Mutating a minibinder against Bacillus shikimate kinase

The target was shikimate kinase from Bacillus, an enzyme of the pathway to aromatic amino acids. The site combined a helical face bearing charged and aromatic side chains with a nearby loop. All structures and outcomes here were computed, not measured, so any effect on binding may be mistaken.

Target sequence: MKSIYITGYMGVGKTTIGKALSKELHMEVVDTDQKIEEQKEKAIRYIFAEEGEMAFREYESEMLRSLPVQNVIMTTGGGIIEREENRKWMKENGTVVYLYCDPHVIAERLREDTTRPLFQKKDIDAFITKFESRRAYYEEADIHIDTTNKSVKQIMNELKQKINE

Starting 79-residue helical binder: QDFEEDFYDAADVLKDSIASSSGSKAEKLAQARVRFRDFRSMMEYEMERRGIYLSEEDEREFERLLEKFRRAVLERIAQ

Computed backbone of the complex, before any changes:
Amino acid sequence: MKSIYITGYMGVGKTTIGKALSKELHMEVVDTDQKIEEQKEKAIRYIFAEEGEMAFREYESEMLRSLPVQNVIMTTGGGIIEREENRKWMKENGTVVYLYCDPHVIAERLREDTTRPLFQKKDIDAFITKFESRRAYYEEADIHIDTTNKSVKQIMNELKQKINE
Amino acid sequence: QDFEEDFYDAADVLKDSIASSSGSKAEKLAQARVRFRDFRSMMEYEMERRGIYLSEEDEREFERLLEKFRRAVLERIAQ
Repeated sequence: MKSIYITGYMGVGKTTIGKALSKELHMEVVDTDQKIEEQKEKAIRYIFAEEGEMAFREYESEMLRSLPVQNVIMTTGGGIIEREENRKWMKENGTVVYLYCDPHVIAERLREDTTRPLFQKKDIDAFITKFESRRAYYEEADIHIDTTNKSVKQIMNELKQKINE
Repeated sequence: QDFEEDFYDAADVLKDSIASSSGSKAEKLAQARVRFRDFRSMMEYEMERRGIYLSEEDEREFERLLEKFRRAVLERIAQ
């Protein structure tokens, strides 16, 4: 089976769906950011600090090209969708799945607490703005799944049907 | 993981990396500008991964924190 790239905005449930799909299809699931950290034996923040952003973006692209084009499920890190070469690679070498959830539904789960420290803030308007800035890139996917208010079982049934179409 | 702790750990790695690199003080100061741009990009990447989204007001506080860190590094190199 062609490898499957699971994309979607933060909070949509890529990891949960990726694991469920892994069990259903008997395919290994890999998180792209985690794989880079494993291969480089350091956290991404140290890759940036020691080698710079350009090096990290090259590692992202190299990691995508190094993974099998069959029998692997990949949950993608947030930056991968932003580079055209990464989007083109995924569409040419596998099936790209976009997991959509209404960002206002996700934002309701992130209610702002103004007493929280700076690095725990979850501003709804900033969240929505970031979502909209990436929408067009996600929409290039081969398969679109609206996950809003659906169970994992419902999402899995819909996904399996669309993969077989 | 506490983002603030990871921020300060990465900031210390950056300071040590620049300070221990080969080259004159002038060369270290020149490379610091590029490294701070990359460090800011890292912070934005990590904040997104952890679901941290700042209002315009909080973005200004974040900028002040980054500038404070930048000055501390430049002073270390200049010594």

The first mutant had tryptophan in place of Asp6, tyrosine in place of Glu48 and asparagine in place of Leu54. The acids had paired with target Arg45 and Arg134, respectively, and the leucine had touched target Leu118 and Lys121. It underperformed the starting design in silico, with no reliable binding mode. Losing the salt bridges may have contributed.

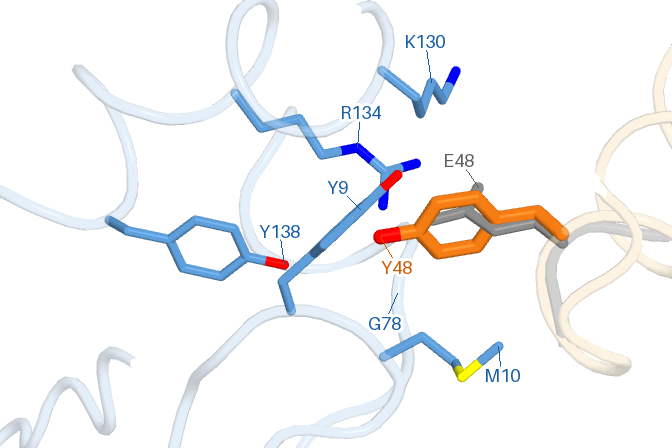
Tyrosine in place of Glu48, overlaid on the earlier pose near target Met10 and Arg134, with the old side chain gray, the new one orange and target residues blue. Throughout, dashed lines are the polar contacts of just the one model drawn; the text follows the consensus of the predictions, so the two can differ.

Next came leucine in place of Tyr53, lysine in place of Leu54 and leucine in place of Glu56. Tyr53 had rested against target Ala126 and Phe127 and Leu54 against target Leu118 and Lys121, while Glu56 had no steady partner. This mutant greatly outperformed the start in silico and became the current lead. The binder shifted, settling Leu53 among target Ala107, Leu110, Arg111, Phe119 and Phe127. Leu56 met target Lys122, and Lys54 only grazed the surface. Filling that largely hydrophobic pocket plausibly helped, though the mutations were not separated.

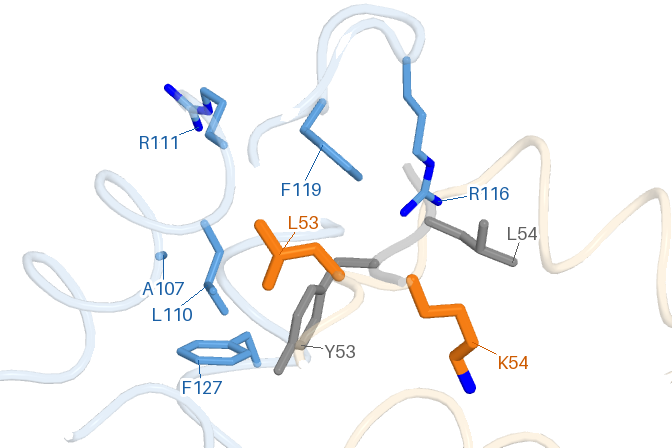
Leucine in place of Tyr53 and lysine in place of Leu54, with the old binder overlaid on the new pose, near target Leu110, Phe119 and Phe127.

Alanine in place of Leu14, threonine in place of Ser41 and leucine in place of Met42 followed. The old residues had, in turn, brushed target Ala49, hydrogen-bonded to target Glu53, and leaned on target Arg45 and Phe48. In silico the trio outperformed the current lead and was kept. Thr41 retained the hydrogen bond while also packing against target Phe48, Ala14 sat against target Ala49, and Leu42 kept methionine's partners. The fit probably became snugger.

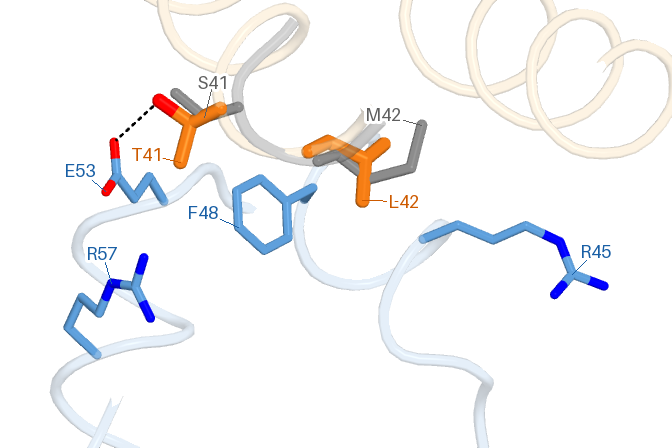
Threonine in place of Ser41 and leucine in place of Met42, beside target Arg45, Phe48 and Glu53.

Methionine in place of Phe39, which now touched target Ala49, was tried alone. It outperformed the current lead in silico and was carried forward. Met39 had the same partner, so a flexible chain perhaps fitted better than a rigid ring.

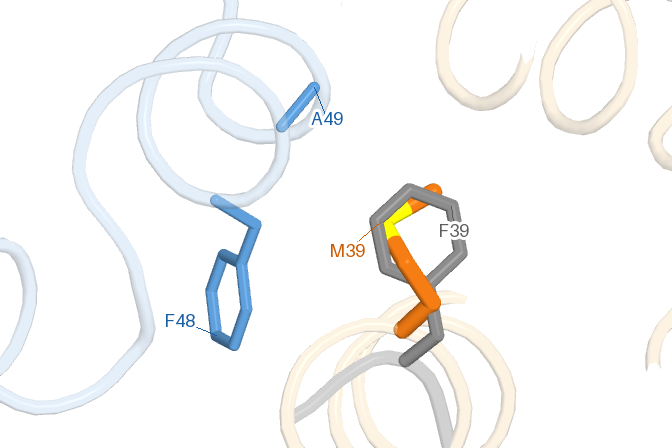
Methionine in place of Phe39, beside target Phe48 and Ala49.

Another mutant combined lysine in place of Met39, leucine in place of Tyr45 and glutamate in place of Ile52. Met39 had touched target Ala49, and Ile52 target Arg116. Tyr45 had hydrogen-bonded to target Asp33 and Glu60 while lying against Ile44 and Phe56. The mutant underperformed badly in silico and could not be placed reliably. Leucine cannot make tyrosine's side-chain hydrogen bonds, though the new charges could also have been responsible.

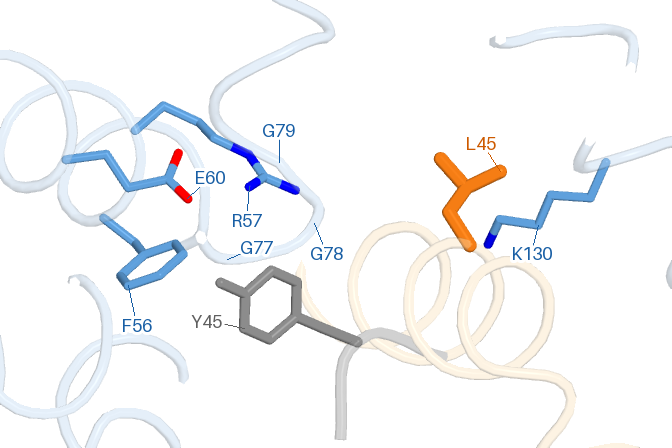
Leucine in place of Tyr45, overlaid on the earlier pose near target Phe56, Arg57 and Glu60.

Glutamine in place of Val34 changed a second-helix residue with no steady target contact. It roughly matched the current lead in silico and was not adopted. Glutamine found no partner either.

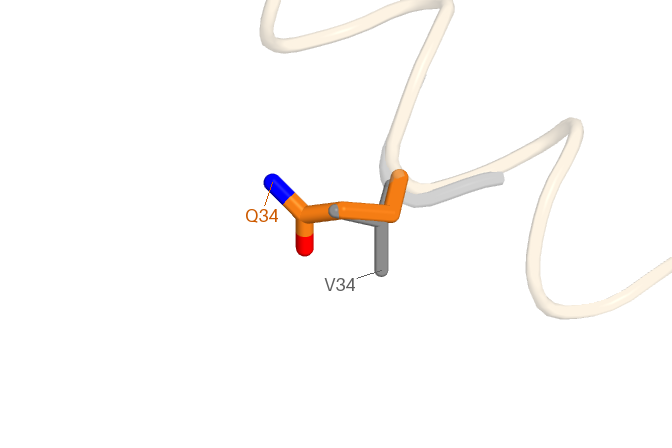
Glutamine in place of Val34, with no target residue close enough to draw.

Then came threonine in place of Val13, phenylalanine in place of Tyr45 and arginine in place of Glu48. Val13 had covered target Tyr46, Ala49 and Glu50, Tyr45 had bonded to target Asp33 and Glu60, and Glu48 had paired with target Lys130 and Arg134. In silico this underperformed by a wide margin, leaving no dependable pose. The missing hydroxyl and a positive charge facing basic residues were both plausible causes.

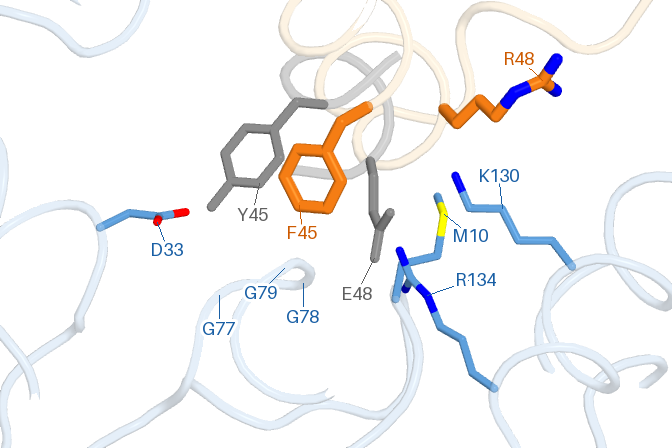
Phenylalanine in place of Tyr45 and arginine in place of Glu48, overlaid on the earlier pose near target Asp33, Lys130 and Arg134.

Serine in place of Val13, lysine in place of Ala14 and leucine in place of Ile52 altered residues packed around target Ala49 and, for Ile52, target Arg116. The mutant severely underperformed in silico, and its placement was uncertain. Polar side chains may have suited the small nonpolar patch at target Ala49 poorly.

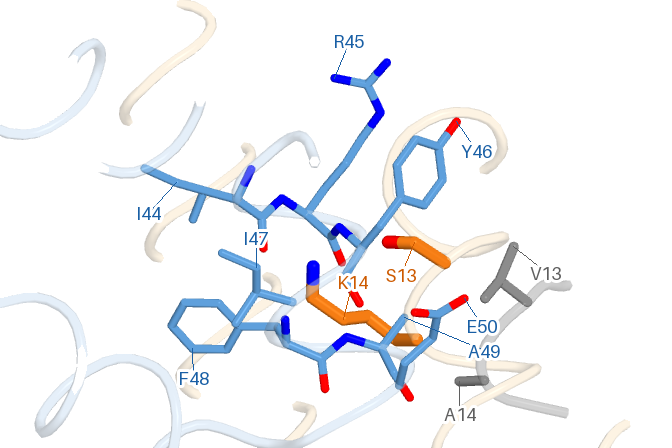
Serine in place of Val13 and lysine in place of Ala14, overlaid on the earlier pose near target Tyr46, Ala49 and Glu50.

The next mutant carried phenylalanine in place of Ala10, alanine in place of Asp38 and phenylalanine in place of Leu42. Ala10 and Leu42 had touched target Arg45, Leu42 also Phe48, and Asp38 had hydrogen-bonded to the backbone of target Glu53. It underperformed heavily in silico. All the new residues touched target Phe48, but that hydrogen bond vanished, as did binder Arg49's salt bridge to target Asp33. Extra hydrophobic contact apparently did not compensate.

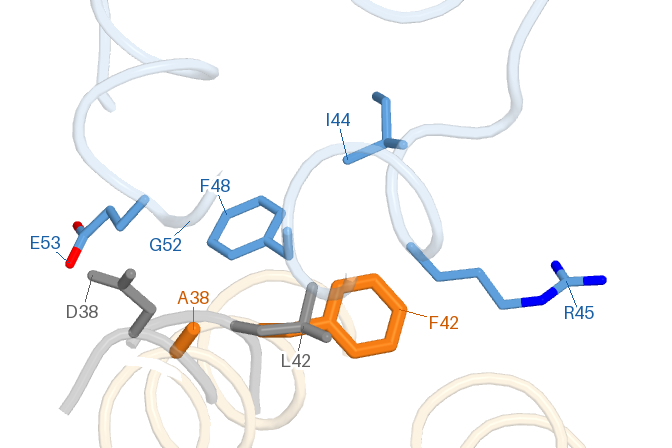
Alanine in place of Asp38 and phenylalanine in place of Leu42, near target Arg45, Phe48 and Glu53.

Lysine in place of Arg35, lysine in place of Arg49 and tyrosine in place of Leu53 were tested together. Arg35 had bonded to the backbone of target Ala49, Arg49 had bridged target Asp33 and Glu37, and Leu53 had filled the pocket. In silico, the result greatly underperformed the current lead. Lys35 still bonded to the backbone, but Lys49 scarcely reached the acids, and Tyr53 lost leucine's backbone bond to target Arg116. Lysine's shorter reach and tyrosine's bulk were possible culprits.

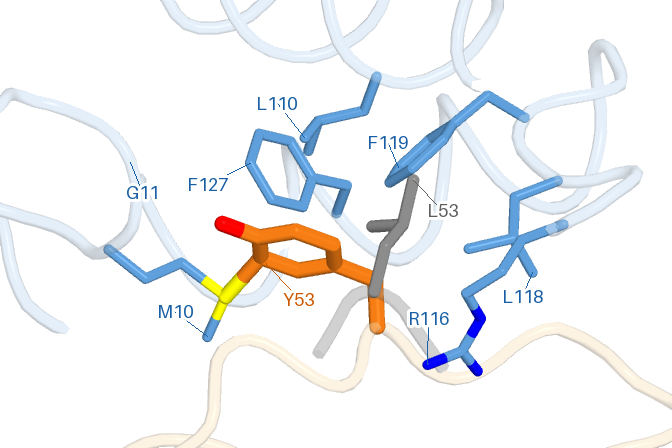
Tyrosine in place of Leu53, among target Met10, Leu110, Phe119 and Phe127.

Leucine in place of Ala14, phenylalanine in place of Arg35 and phenylalanine in place of Met47 came next. The first two positions had contacted target Ala49, while Met47 had skimmed target Met10 and Arg116. This mutant underperformed sharply in silico, with no convincing complex. Crowding, or losing arginine's hydrogen bond, might explain it.

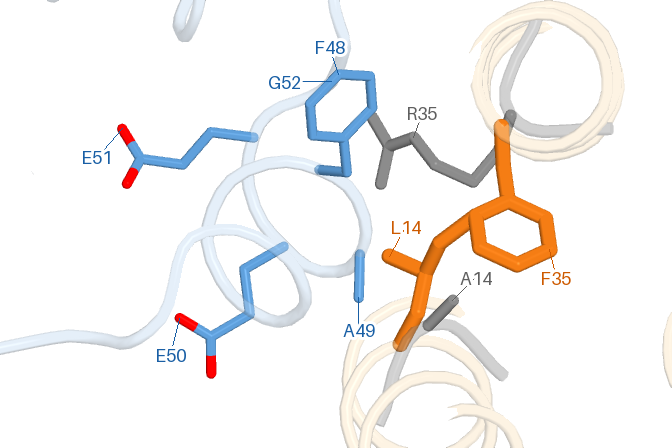
Phenylalanine in place of Arg35 and leucine in place of Ala14, overlaid on the earlier pose near target Ala49 and Glu50.

Serine in place of Leu42, tyrosine in place of Arg49 and isoleucine in place of Leu53 changed the residues facing target Phe48, the Asp33 and Glu37 pair, and the pocket, respectively. The combination underperformed drastically in silico and gave no trustworthy pose. Serine offers little packing and tyrosine no positive charge, so isoleucine could not be judged separately.

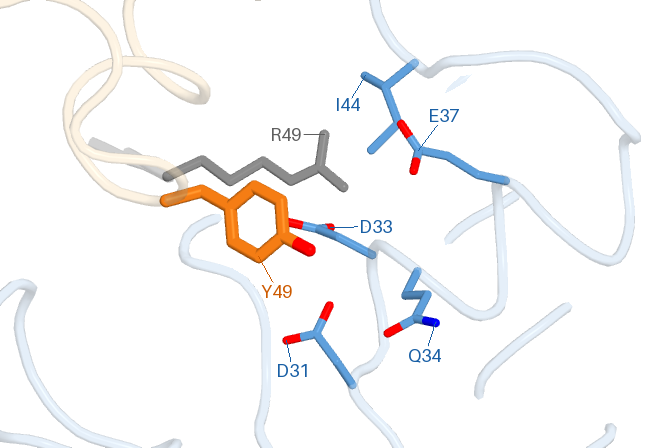
Tyrosine in place of Arg49, overlaid on the earlier pose near target Asp33 and Glu37.

Glutamate in place of Met47 changed only a residue in glancing contact with target Met10 and Arg116. It underperformed the current lead by a large margin in silico. Glu47 still grazed target Met10, but binder Ile52 and Ser55 lost touch with target Arg116 and Phe119. Methionine may have supported the binder's loop, although its own contacts did not explain so large an effect.

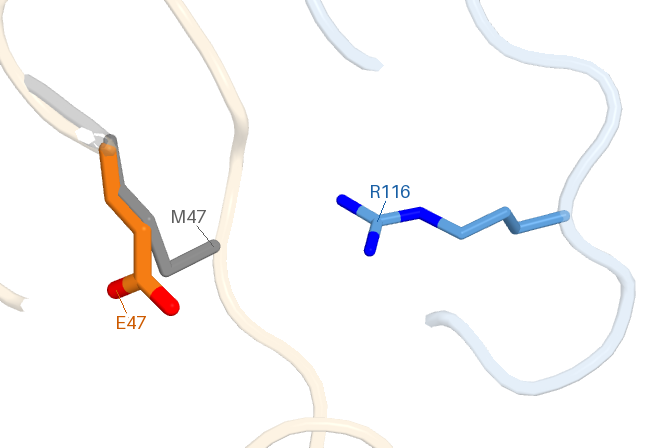
Glutamate in place of Met47, near target Arg116.

A further mutant had serine in place of Arg35, tyrosine in place of Leu42 and histidine in place of Tyr45, whose partners had included target Ala49, Phe48 and Asp33, respectively. It underperformed in silico. Ser35 lost contact and Tyr42 kept leucine's partners, while His45 bonded to target Asp33 but not Glu60. The smaller polar residues probably reached less well.

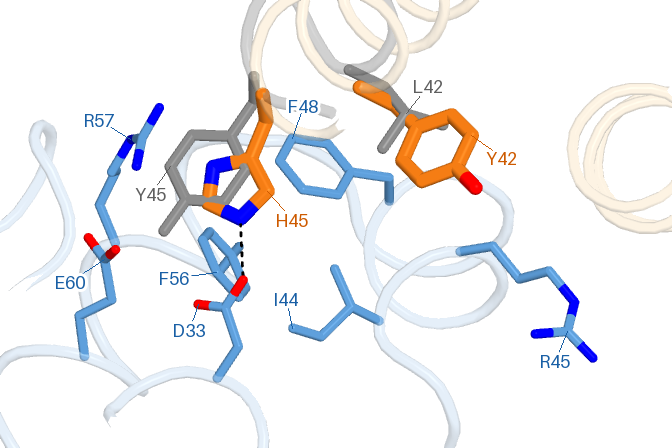
Histidine in place of Tyr45 and tyrosine in place of Leu42, near target Asp33, Phe48, Phe56 and Glu60.

Lysine in place of Arg35 and tyrosine in place of Leu42 were then combined with histidine in place of Lys54. The old residues had bonded to target Ala49, packed against target Arg45 and Phe48, and brushed target Phe119, respectively. In silico this underperformed the current lead. Those contacts largely persisted, leaving the cause unclear, though binder Ile52 left target Arg116.

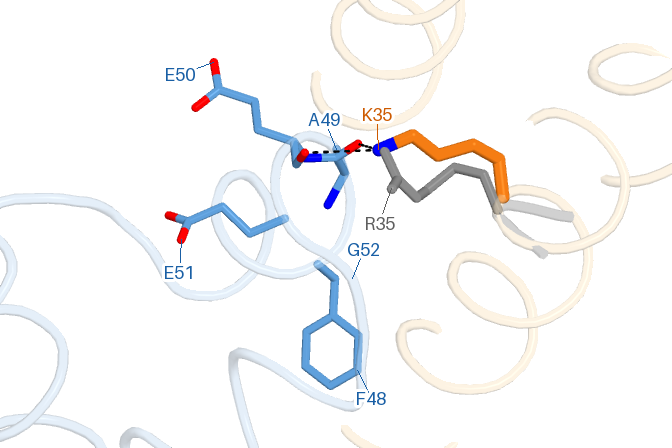
Lysine in place of Arg35, near target Ala49 and Glu50.

Valine in place of Ile18, alanine in place of Leu29 and aspartate in place of Glu44 trimmed residues without steady target contacts. The mutant outperformed the current lead in silico and replaced it. The new residues also lacked partners, but binder Arg35, Met39 and Leu42 gained contacts with target Glu51, Phe48 and Ile44, respectively, perhaps through a subtle adjustment of the helices.

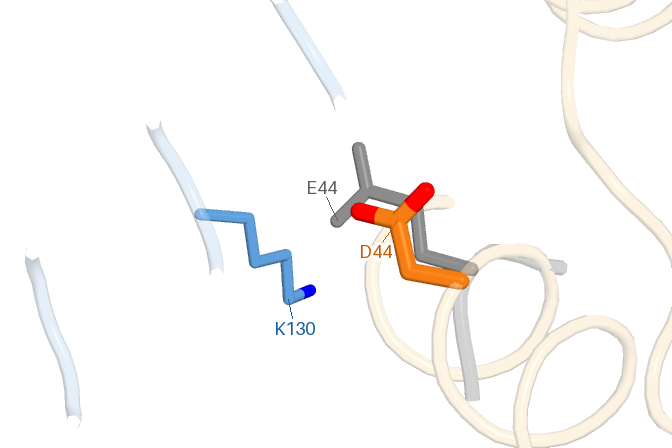
Aspartate in place of Glu44, near target Lys130.

That mutant was the best overall, far outperforming the start in silico with a confidently predicted interface. It carried Ala14, Val18, Ala29, Met39, Thr41, Leu42, Asp44, Leu53, Lys54 and Leu56.

Final sequence: QDFEEDFYDAADVAKDSVASSSGSKAEKAAQARVRFRDMRTLMDYEMERRGILKSLEDEREFERLLEKFRRAVLERIAQ

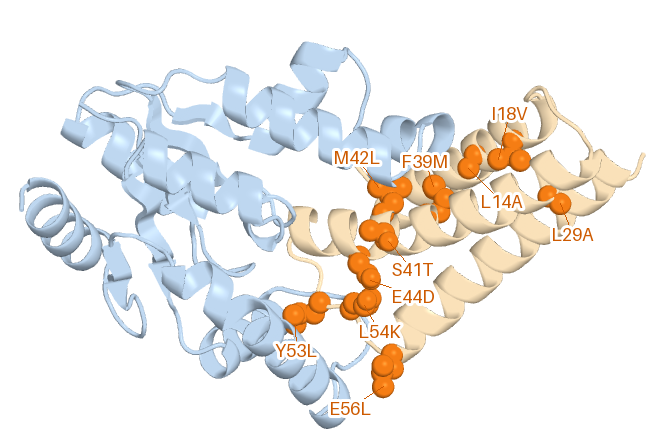
The final complex, with the target pale blue, the binder pale orange and side chains differing from the start as orange spheres.

The predictions favored leucine at binder position 53, in the pocket lined by target Leu110, Phe119 and Phe127. Around target Phe48 and Ala49, they favored modestly sized binder residues: Val13, Ala14, Met39, Thr41 and Leu42. The preferred polar anchors on the binder were Tyr45 and Arg49 facing target Asp33, Asp6 and Glu48 facing target Arg45 and Arg134, and Arg35 and Asp38 bonding to the target's backbone. They disfavored glutamate at binder position 47 and, less certainly because those mutations came in groups, aromatic rings at 42, polar residues at 13 and removal of the anchors.